The target is a NifU-like protein from Mycoplasmatota.

Target sequence (possibly one domain of the protein): MNYSNALIRRQIIIDYYQNPKNFIKEPISDPNYKVIKTKSDSCADQFDLYLLIKDDLLVDLKFSGSGCIISQTTFDFLSKYLINKKLDEVKKLLSAYLEFIFKDVKNPLLAEEFDIFSSVHMQSNRIICATINAKALNEYLTKE

Starting minibinder sequence: NEEEADEEGEEVYEEMMEEVFEALRDGPEAFRRRGFDRRVIRRYVRRAMRRIYRRVLRRPGLSRRARRYIRRQYRRLVRN

A model of the two together, with the target as the first chain:
Amino acid sequence: MNYSNALIRRQIIIDYYQNPKNFIKEPISDPNYKVIKTKSDSCADQFDLYLLIKDDLLVDLKFSGSGCIISQTTFDFLSKYLINKKLDEVKKLLSAYLEFIFKDVKNPLLAEEFDIFSSVHMQSNRIICATINAKALNEYLTKE
Amino acid sequence: NEEEADEEGEEVYEEMMEEVFEALRDGPEAFRRRGFDRRVIRRYVRRAMRRIYRRVLRRPGLSRRARRYIRRQYRRLVRN
Repeated sequence: MNYSNALIRRQIIIDYYQNPKNFIKEPISDPNYKVIKTKSDSCADQFDLYLLIKDDLLVDLKFSGSGCIISQTTFDFLSKYLINKKLDEVKKLLSAYLEFIFKDVKNPLLAEEFDIFSSVHMQSNRIICATINAKALNEYLTKE
Repeated sequence: NEEEADEEGEEVYEEMMEEVFEALRDGPEAFRRRGFDRRVIRRYVRRAMRRIYRRVLRRPGLSRRARRYIRRQYRRLVRN
């Protein structure tokens, strides 16, 4: 096991947690945003996702709420790669991400930087956190 | 190179960071009442890291070289 890589990954995750990019404090009230509520019946994590879609392009993606360090950081990191993509591409990226988290299956669609979360699949409670928001977004986009 | 070869320090620091992640699992209590507050999260992280770091550095049998490695890693993390 390469301990220096694991240490670097943990440091990066803590930095994202303290310095979020698309995780926001105040809800978005702009009526042009679609709002997705994540289900929380079996999980303490609760988030609202805010999507701005124009001409099949995901122009903006924000989220707010509360949850564990993994749920906040994984979706904040993922959102960087989803913004400004066509919805078809967004769905492909989401599927690749979910497969990576569940099965550690690498996909050329995912940037090498996603390896900061490679250890998550070994811990079932962290898998739930790492997928709650991505699953909700994927489900929404699949249903139209 | 001394920094790359300190296996004891790397192992102990790895254990420390795992403990920090567990301490951060549920998020700060104030966060649940009032939503996200960047200052609350930063204080929460810093408090957990400082508490665990201080305990780790007091571990009996920890070599001076490992202690120095851990202190250096902690300072890099706190400064950023």

Every structure and every judgment of binding here comes from prediction rather than measurement.

## Trial 1: positions 22 and 77

The binder receives two replacements, E to D at position 22 and L to Y at position 77. In helix 1, E22 forms a salt bridge with target R126, while L77 in helix 4 rests against target Q11. The pair is disfavored by the calculation, so the starting design remains the parent sequence, the best so far and the basis for the next trial. No reliable pose emerges. Aspartate may be too short or tyrosine too bulky.

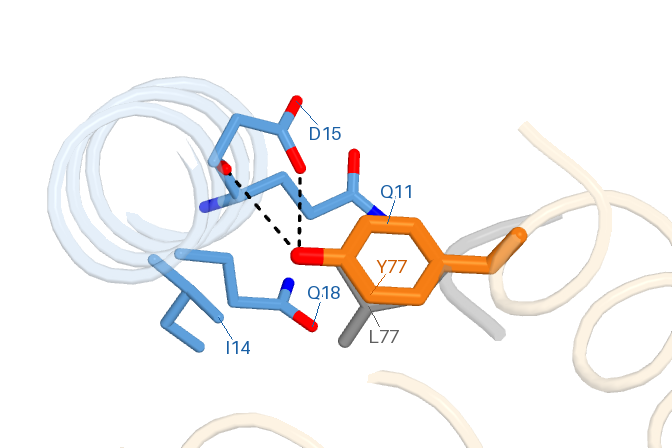
L to Y at position 77 near target Q11, I14, D15 and Q18, with the old side chain gray, the new one orange and target residues blue. Only one of the repeated predictions is pictured each time, with dashes for its possible hydrogen bonds; the description keeps to bonds found in a majority of the models.

## Trial 2: positions 14 and 21

Helix 1 takes E to K at position 14 and F to E at position 21. E14 grazes target A6, L7 and R10, whereas F21 nestles among target R10, I13, I14, I69 and R126. The change is predicted to be harmful and is dropped. The binder cannot be placed with confidence, plausibly because a charge among three isoleucines is costly, although lysine may also repel target R10.

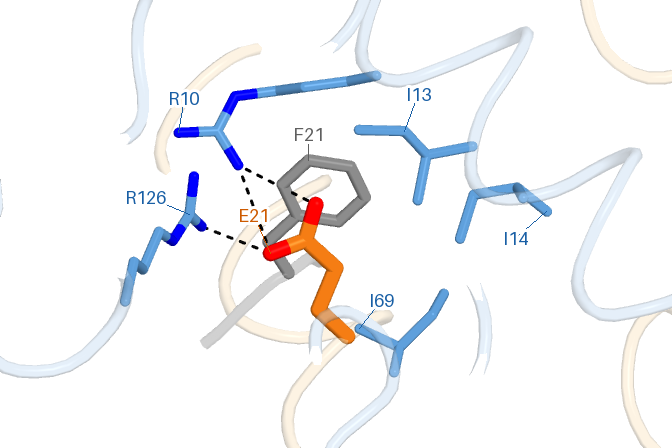
F to E at position 21, with target R10, I13, I14, I69 and R126.

## Trial 3: positions 21 and 36

F to L at position 21 alters the same site, and F to Y at position 36 alters a loop residue touching target P20, F23 and K25. The calculation disfavors the variant, and the parent sequence stands. The pose is again uncertain. Leucine may fill the site less well than a ring, but the added hydroxyl at 36 could also contribute.

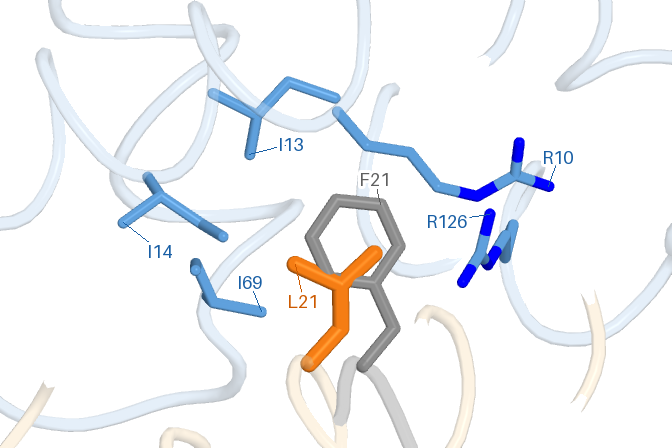
F to L at position 21, with target R10, I13, I14, I69 and R126.

## Trial 4: positions 24 and 36

L to V at position 24 shortens a helix 1 residue lying against target I69, and F to A at position 36 removes the loop's ring. The pair is predicted to be harmless but, offering no gain, is not kept. V24 only brushes target Y17 and I69, A36 retains target F23, and binder F21 loses target I14. The ring at 36 appears dispensable.

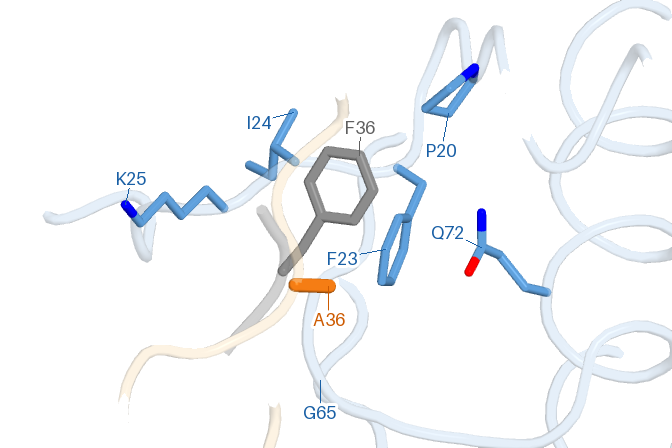
F to A at position 36, with target P20, F23 and K25.

## Trial 5: positions 36 and 42

F to P at position 36 accompanies R to Q at position 42, where the helix 3 arginine touches target Q18 and hydrogen-bonds to target N19. The modelled interface fares about the same, and the parent sequence stays. P36 keeps target F23 and K25, and Q42 keeps only target Q18. Binder R25 gains a backbone hydrogen bond to target C68 while binder E22 loses its salt bridge, so gains and losses may cancel.

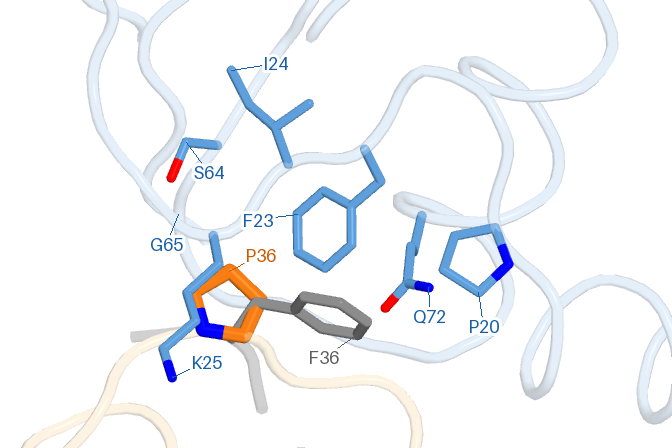
F to P at position 36, with target P20, F23 and K25.

## Trial 6: positions 10 and 31

The replacements are E to D at position 10, which has no stable target contact, and F to I at position 31, which skims target F23, S66 and Q72 from helix 2. The calculation is essentially indifferent, and neither is retained. D10 remains unengaged and I31 grazes target G65 and S66, suggesting that these side chains are peripheral.

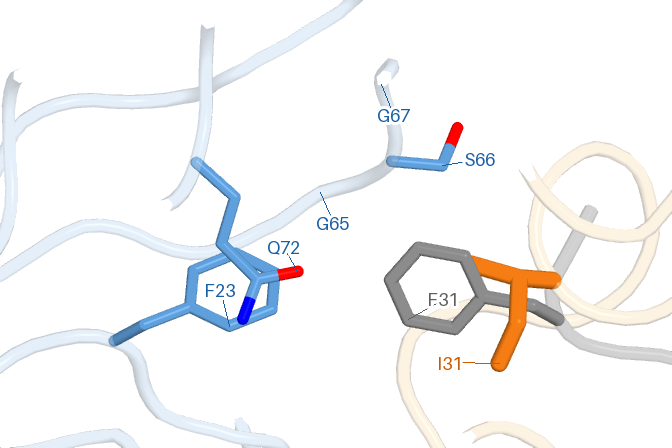
F to I at position 31, with target F23, G65, S66 and Q72.

## Trial 7: positions 31 and 41

F to L at position 31 is paired with I to V at position 41, a helix 3 residue resting on target Y17 and Q18. The variant is strongly disfavored by the calculation and is discarded. It yields no dependable pose. Since position 31 tolerates isoleucine, lost packing at 41 is the likelier cause, though it is not tested alone.

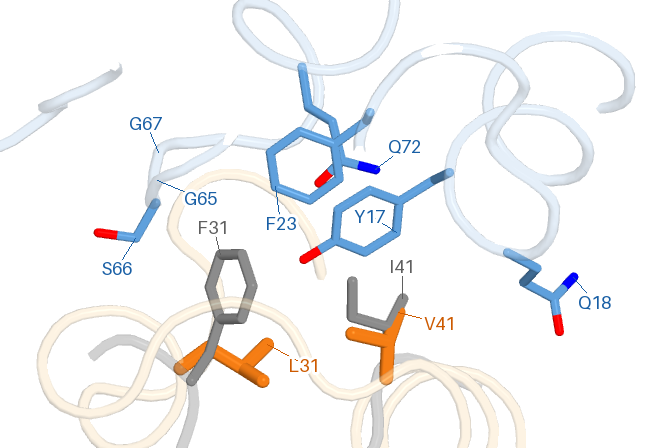
I to V at position 41 and F to L at position 31, with target Y17, Q18, F23 and S66.

## Trial 8: positions 36 and 69

F to E at position 36 puts an acid where the ring meets target P20, F23 and K25. Y to Q at position 69 changes a helix 4 residue without a stable contact. Together they are predicted to be very harmful, and neither is kept. No pose is trustworthy. With alanine and proline tolerated at 36, the charge is more suspect than the missing ring, although losing binder Y69 may matter too.

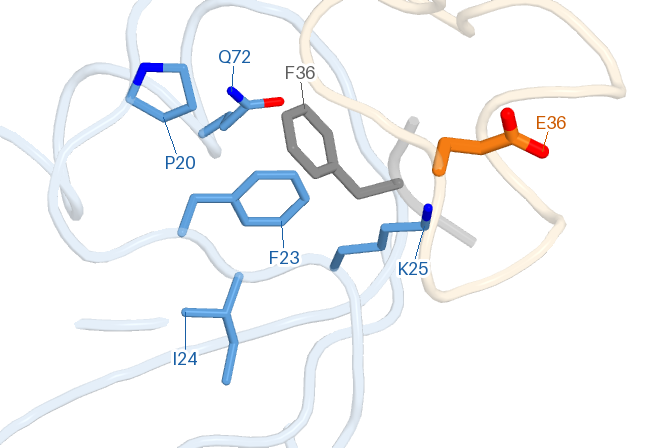
F to E at position 36, with target P20, F23 and K25.

## Trial 9: positions 1 and 25

N to D at position 1 changes the unengaged terminus, and R to F at position 25 changes a helix 1 residue that brushes target C68 and I69. The modelled interface improves, and both enter the parent sequence. F25 lies against target C68, I69, R126 and C129, with a hydrogen bond between its backbone and that of I69, although binder F21 loses target I14. A ring probably suits this largely nonpolar patch better than a positive charge beside target R126, but its effect is not isolated.

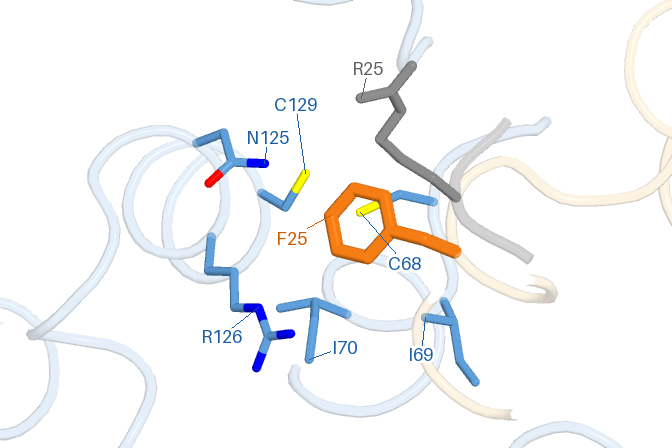
R to F at position 25, with target C68, I69, R126 and C129.

## Trial 10: positions 18 and 21

E to L at position 18 replaces the salt-bridge partner of target R10, and F to L at position 21 replaces the ring now contacting target R10, I13, I69, I70 and R126. The calculation strongly disfavors the pair, which is set aside. No reliable pose is found. Every variant lacking F21 has fared poorly, suggesting that the ring matters, and removing the salt bridge may add to the cost.

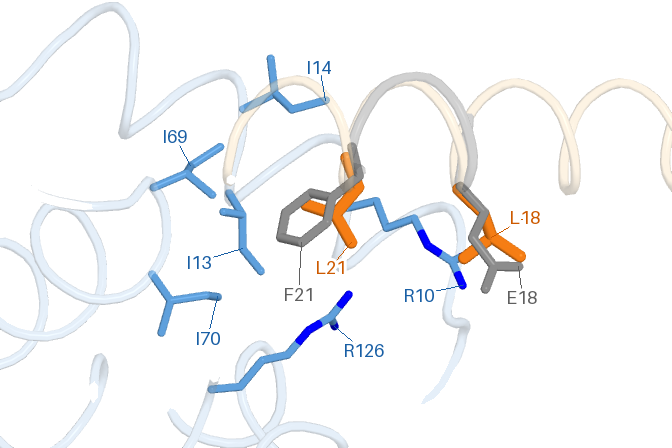
F to L at position 21 and E to L at position 18, laid onto the earlier pose, with target R10, I13, I69 and R126.

## Trial 11: positions 24 and 41

L to M at position 24 and I to T at position 41 alter residues that now touch target I14 and Y17, respectively. The predicted harm is large, and the parent sequence is unchanged. The binder's placement is unresolved. Threonine, like valine, may be too small to cover target Y17, though flexible methionine could share responsibility.

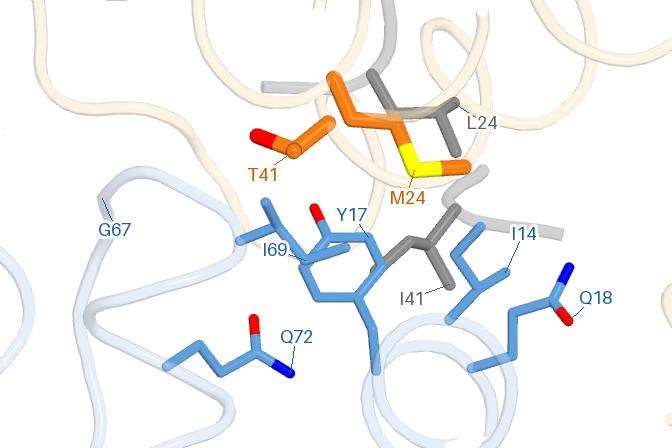
L to M at position 24 and I to T at position 41, with target I14, Y17, Q18 and I69.

## Trial 12: positions 35 and 36

The loop takes G to F at position 35 and F to D at position 36. G35 skims target G65, and F36 still meets target P20, F23 and K25. The modelled interface deteriorates, and both are dropped. F35 only grazes target Y17, F23 and Q72, and D36 keeps just target K25, although binder E29 reaches target A44. An acid may again be unwelcome here, or the loop may need glycine's flexibility.

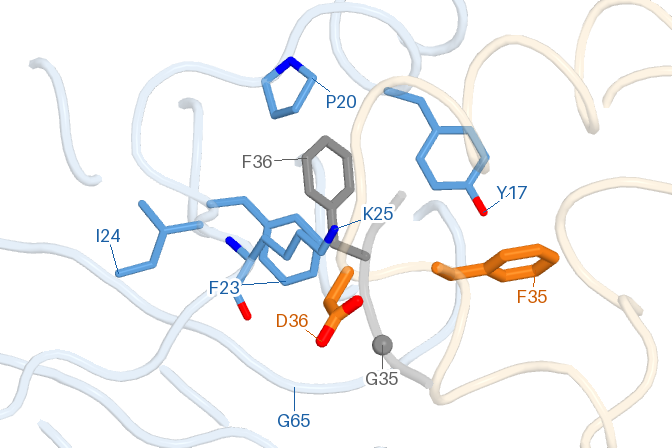
F to D at position 36 and G to F at position 35, with target Y17, P20, F23 and K25.

## Trial 13: positions 18 and 36

E to D at position 18 shortens the acid paired with target R10, while F to M at position 36 exchanges the same loop ring for a flexible chain. The calculation finds little difference, and neither is adopted. D18 preserves the salt bridge, and M36 touches target F23 and S66. Binder D37 gains target K25, and binder R38 hydrogen-bonds to target N19. Keeping each position's chemical character seems sufficient.

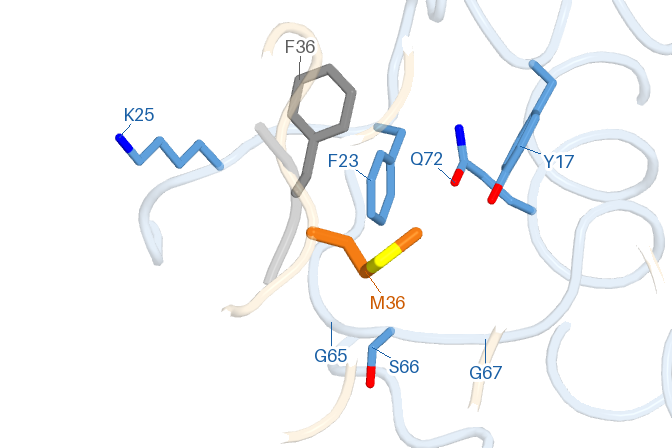
F to M at position 36, with target F23, K25 and S66.

## Trial 14: positions 20 and 29

V to I at position 20 enlarges a helix 1 residue that brushes target I14, and E to P at position 29 changes a helix 2 residue without a stable contact. The pair is predicted to be helpful and joins the parent sequence. Their own contacts hardly change and do not explain the gain. Binder F21 regains target I14, binder F36 trades target P20 and K25 for S66, and binder D37 meets target K25, hinting at a subtle repacking.

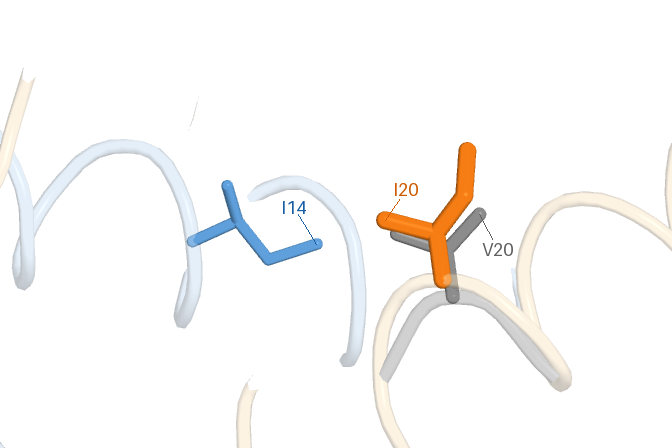
V to I at position 20, with target I14.

## Trial 15: positions 10 and 66

E to M at position 10 in helix 1 and A to V at position 66 in helix 4 alter two residues with no lasting target contact. The variant is favored by the calculation and becomes the parent sequence. The pose shifts, with M10 reaching target M1 and Y3, and V66 also meeting M1. Binder E14 gains a hydrogen bond to target S4 and a salt bridge to target R10, while binder F25 and R38 lose hydrogen bonds. The nonpolar pair probably extends the interface over the target's N-terminus, though their contributions cannot be separated.

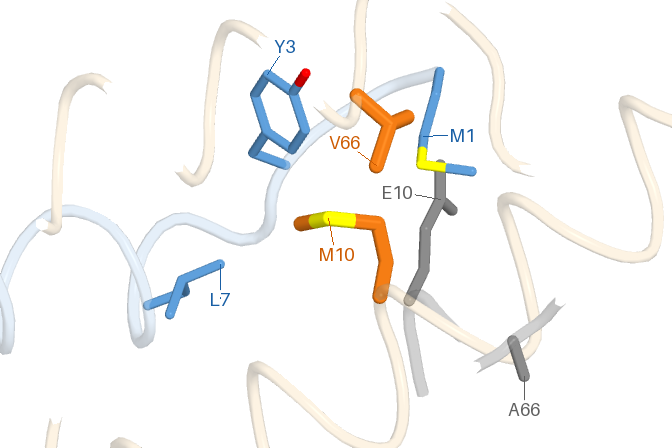
E to M at position 10 and A to V at position 66, with target M1, Y3 and L7.

## Trial 16: positions 18 and 69

E to D at position 18, opposite target R10, returns alongside Y to F at position 69. Binder Y69 now rests on target Y3 and hydrogen-bonds to target Q11. The modelled interface deteriorates, so the parent sequence holds. In a shifted pose D18 keeps the salt bridge, but F69 has no stable contact and binder M10 loses target Y3. Since D18 is tolerated in trial 13, the missing hydroxyl is the more likely cause.

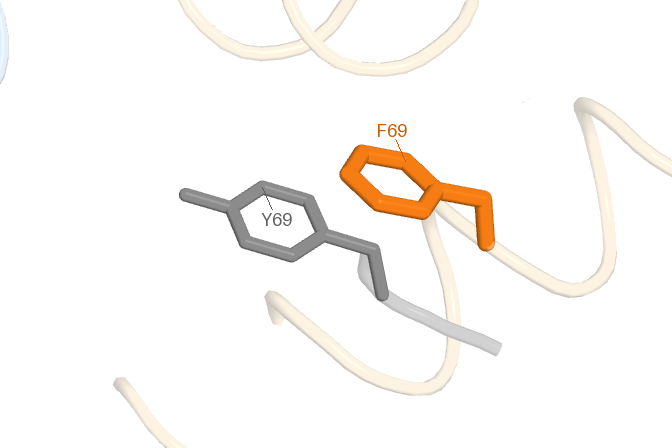
Y to F at position 69, with the old binder laid onto the new pose and no target residue close enough to draw.

## Trial 17: positions 24 and 36

L to M at position 24 changes a residue now set against target I14, Y17 and I69, and F to D at position 36 changes one touching target G67. The pair is strongly disfavored by the calculation and is not kept. M24 loses target I14, as does binder I20, while D36 moves to target F23. Both replacements occur in other disfavored pairs, so looser packing and the added charge may each contribute.

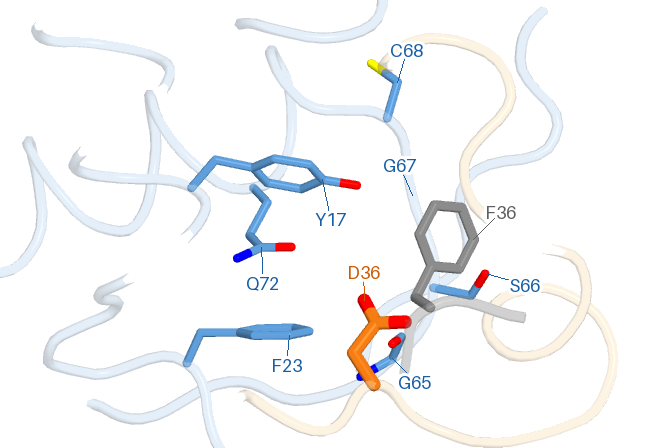
F to D at position 36, with target Y17, F23, S66 and G67.

## The resulting design

The best design comes from trial 15 and carries D1, M10, I20, F25, P29 and V66. The calculation favors it far above the start and models its interface with confidence.

Final sequence: DEEEADEEGMEVYEEMMEEIFEALFDGPPAFRRRGFDRRVIRRYVRRAMRRIYRRVLRRPGLSRRVRRYIRRQYRRLVRN

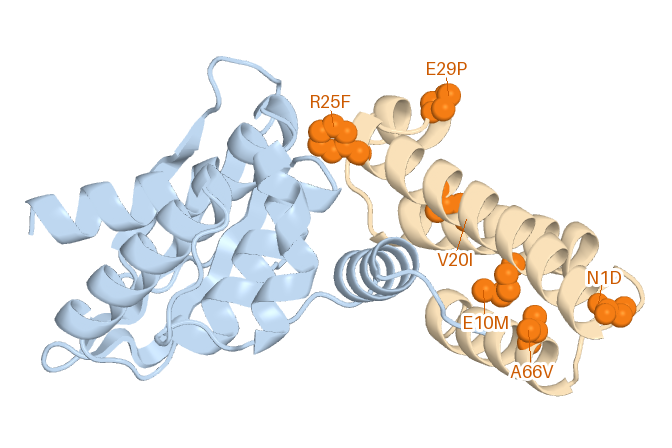
The final complex, with the target pale blue, the binder pale orange and side chains that differ from the start as orange spheres.

The predictions favor a nonpolar face on binder helix 1, with aromatic rings at 21 and 25 and a branched aliphatic residue at 24, covering target I13, I14, C68, I69, I70 and C129. Acids at binder positions 14, 18 and 22 border this face and pair with target R10 and R126. Isoleucine at 41 is preferred against target Y17. Toward the target's N-terminus, the favored arrangement has nonpolar side chains at 10 and 66 and a tyrosine at 69 that can hydrogen-bond to target Q11.

Binder position 36 accepts several nonpolar residues, but every variant with an acid there is disfavored. The predictions also argue against removing the ring at 21, shrinking the side chain at 41, placing methionine at 24 or losing the hydroxyl at 69, although each of these preferences is inferred from paired replacements.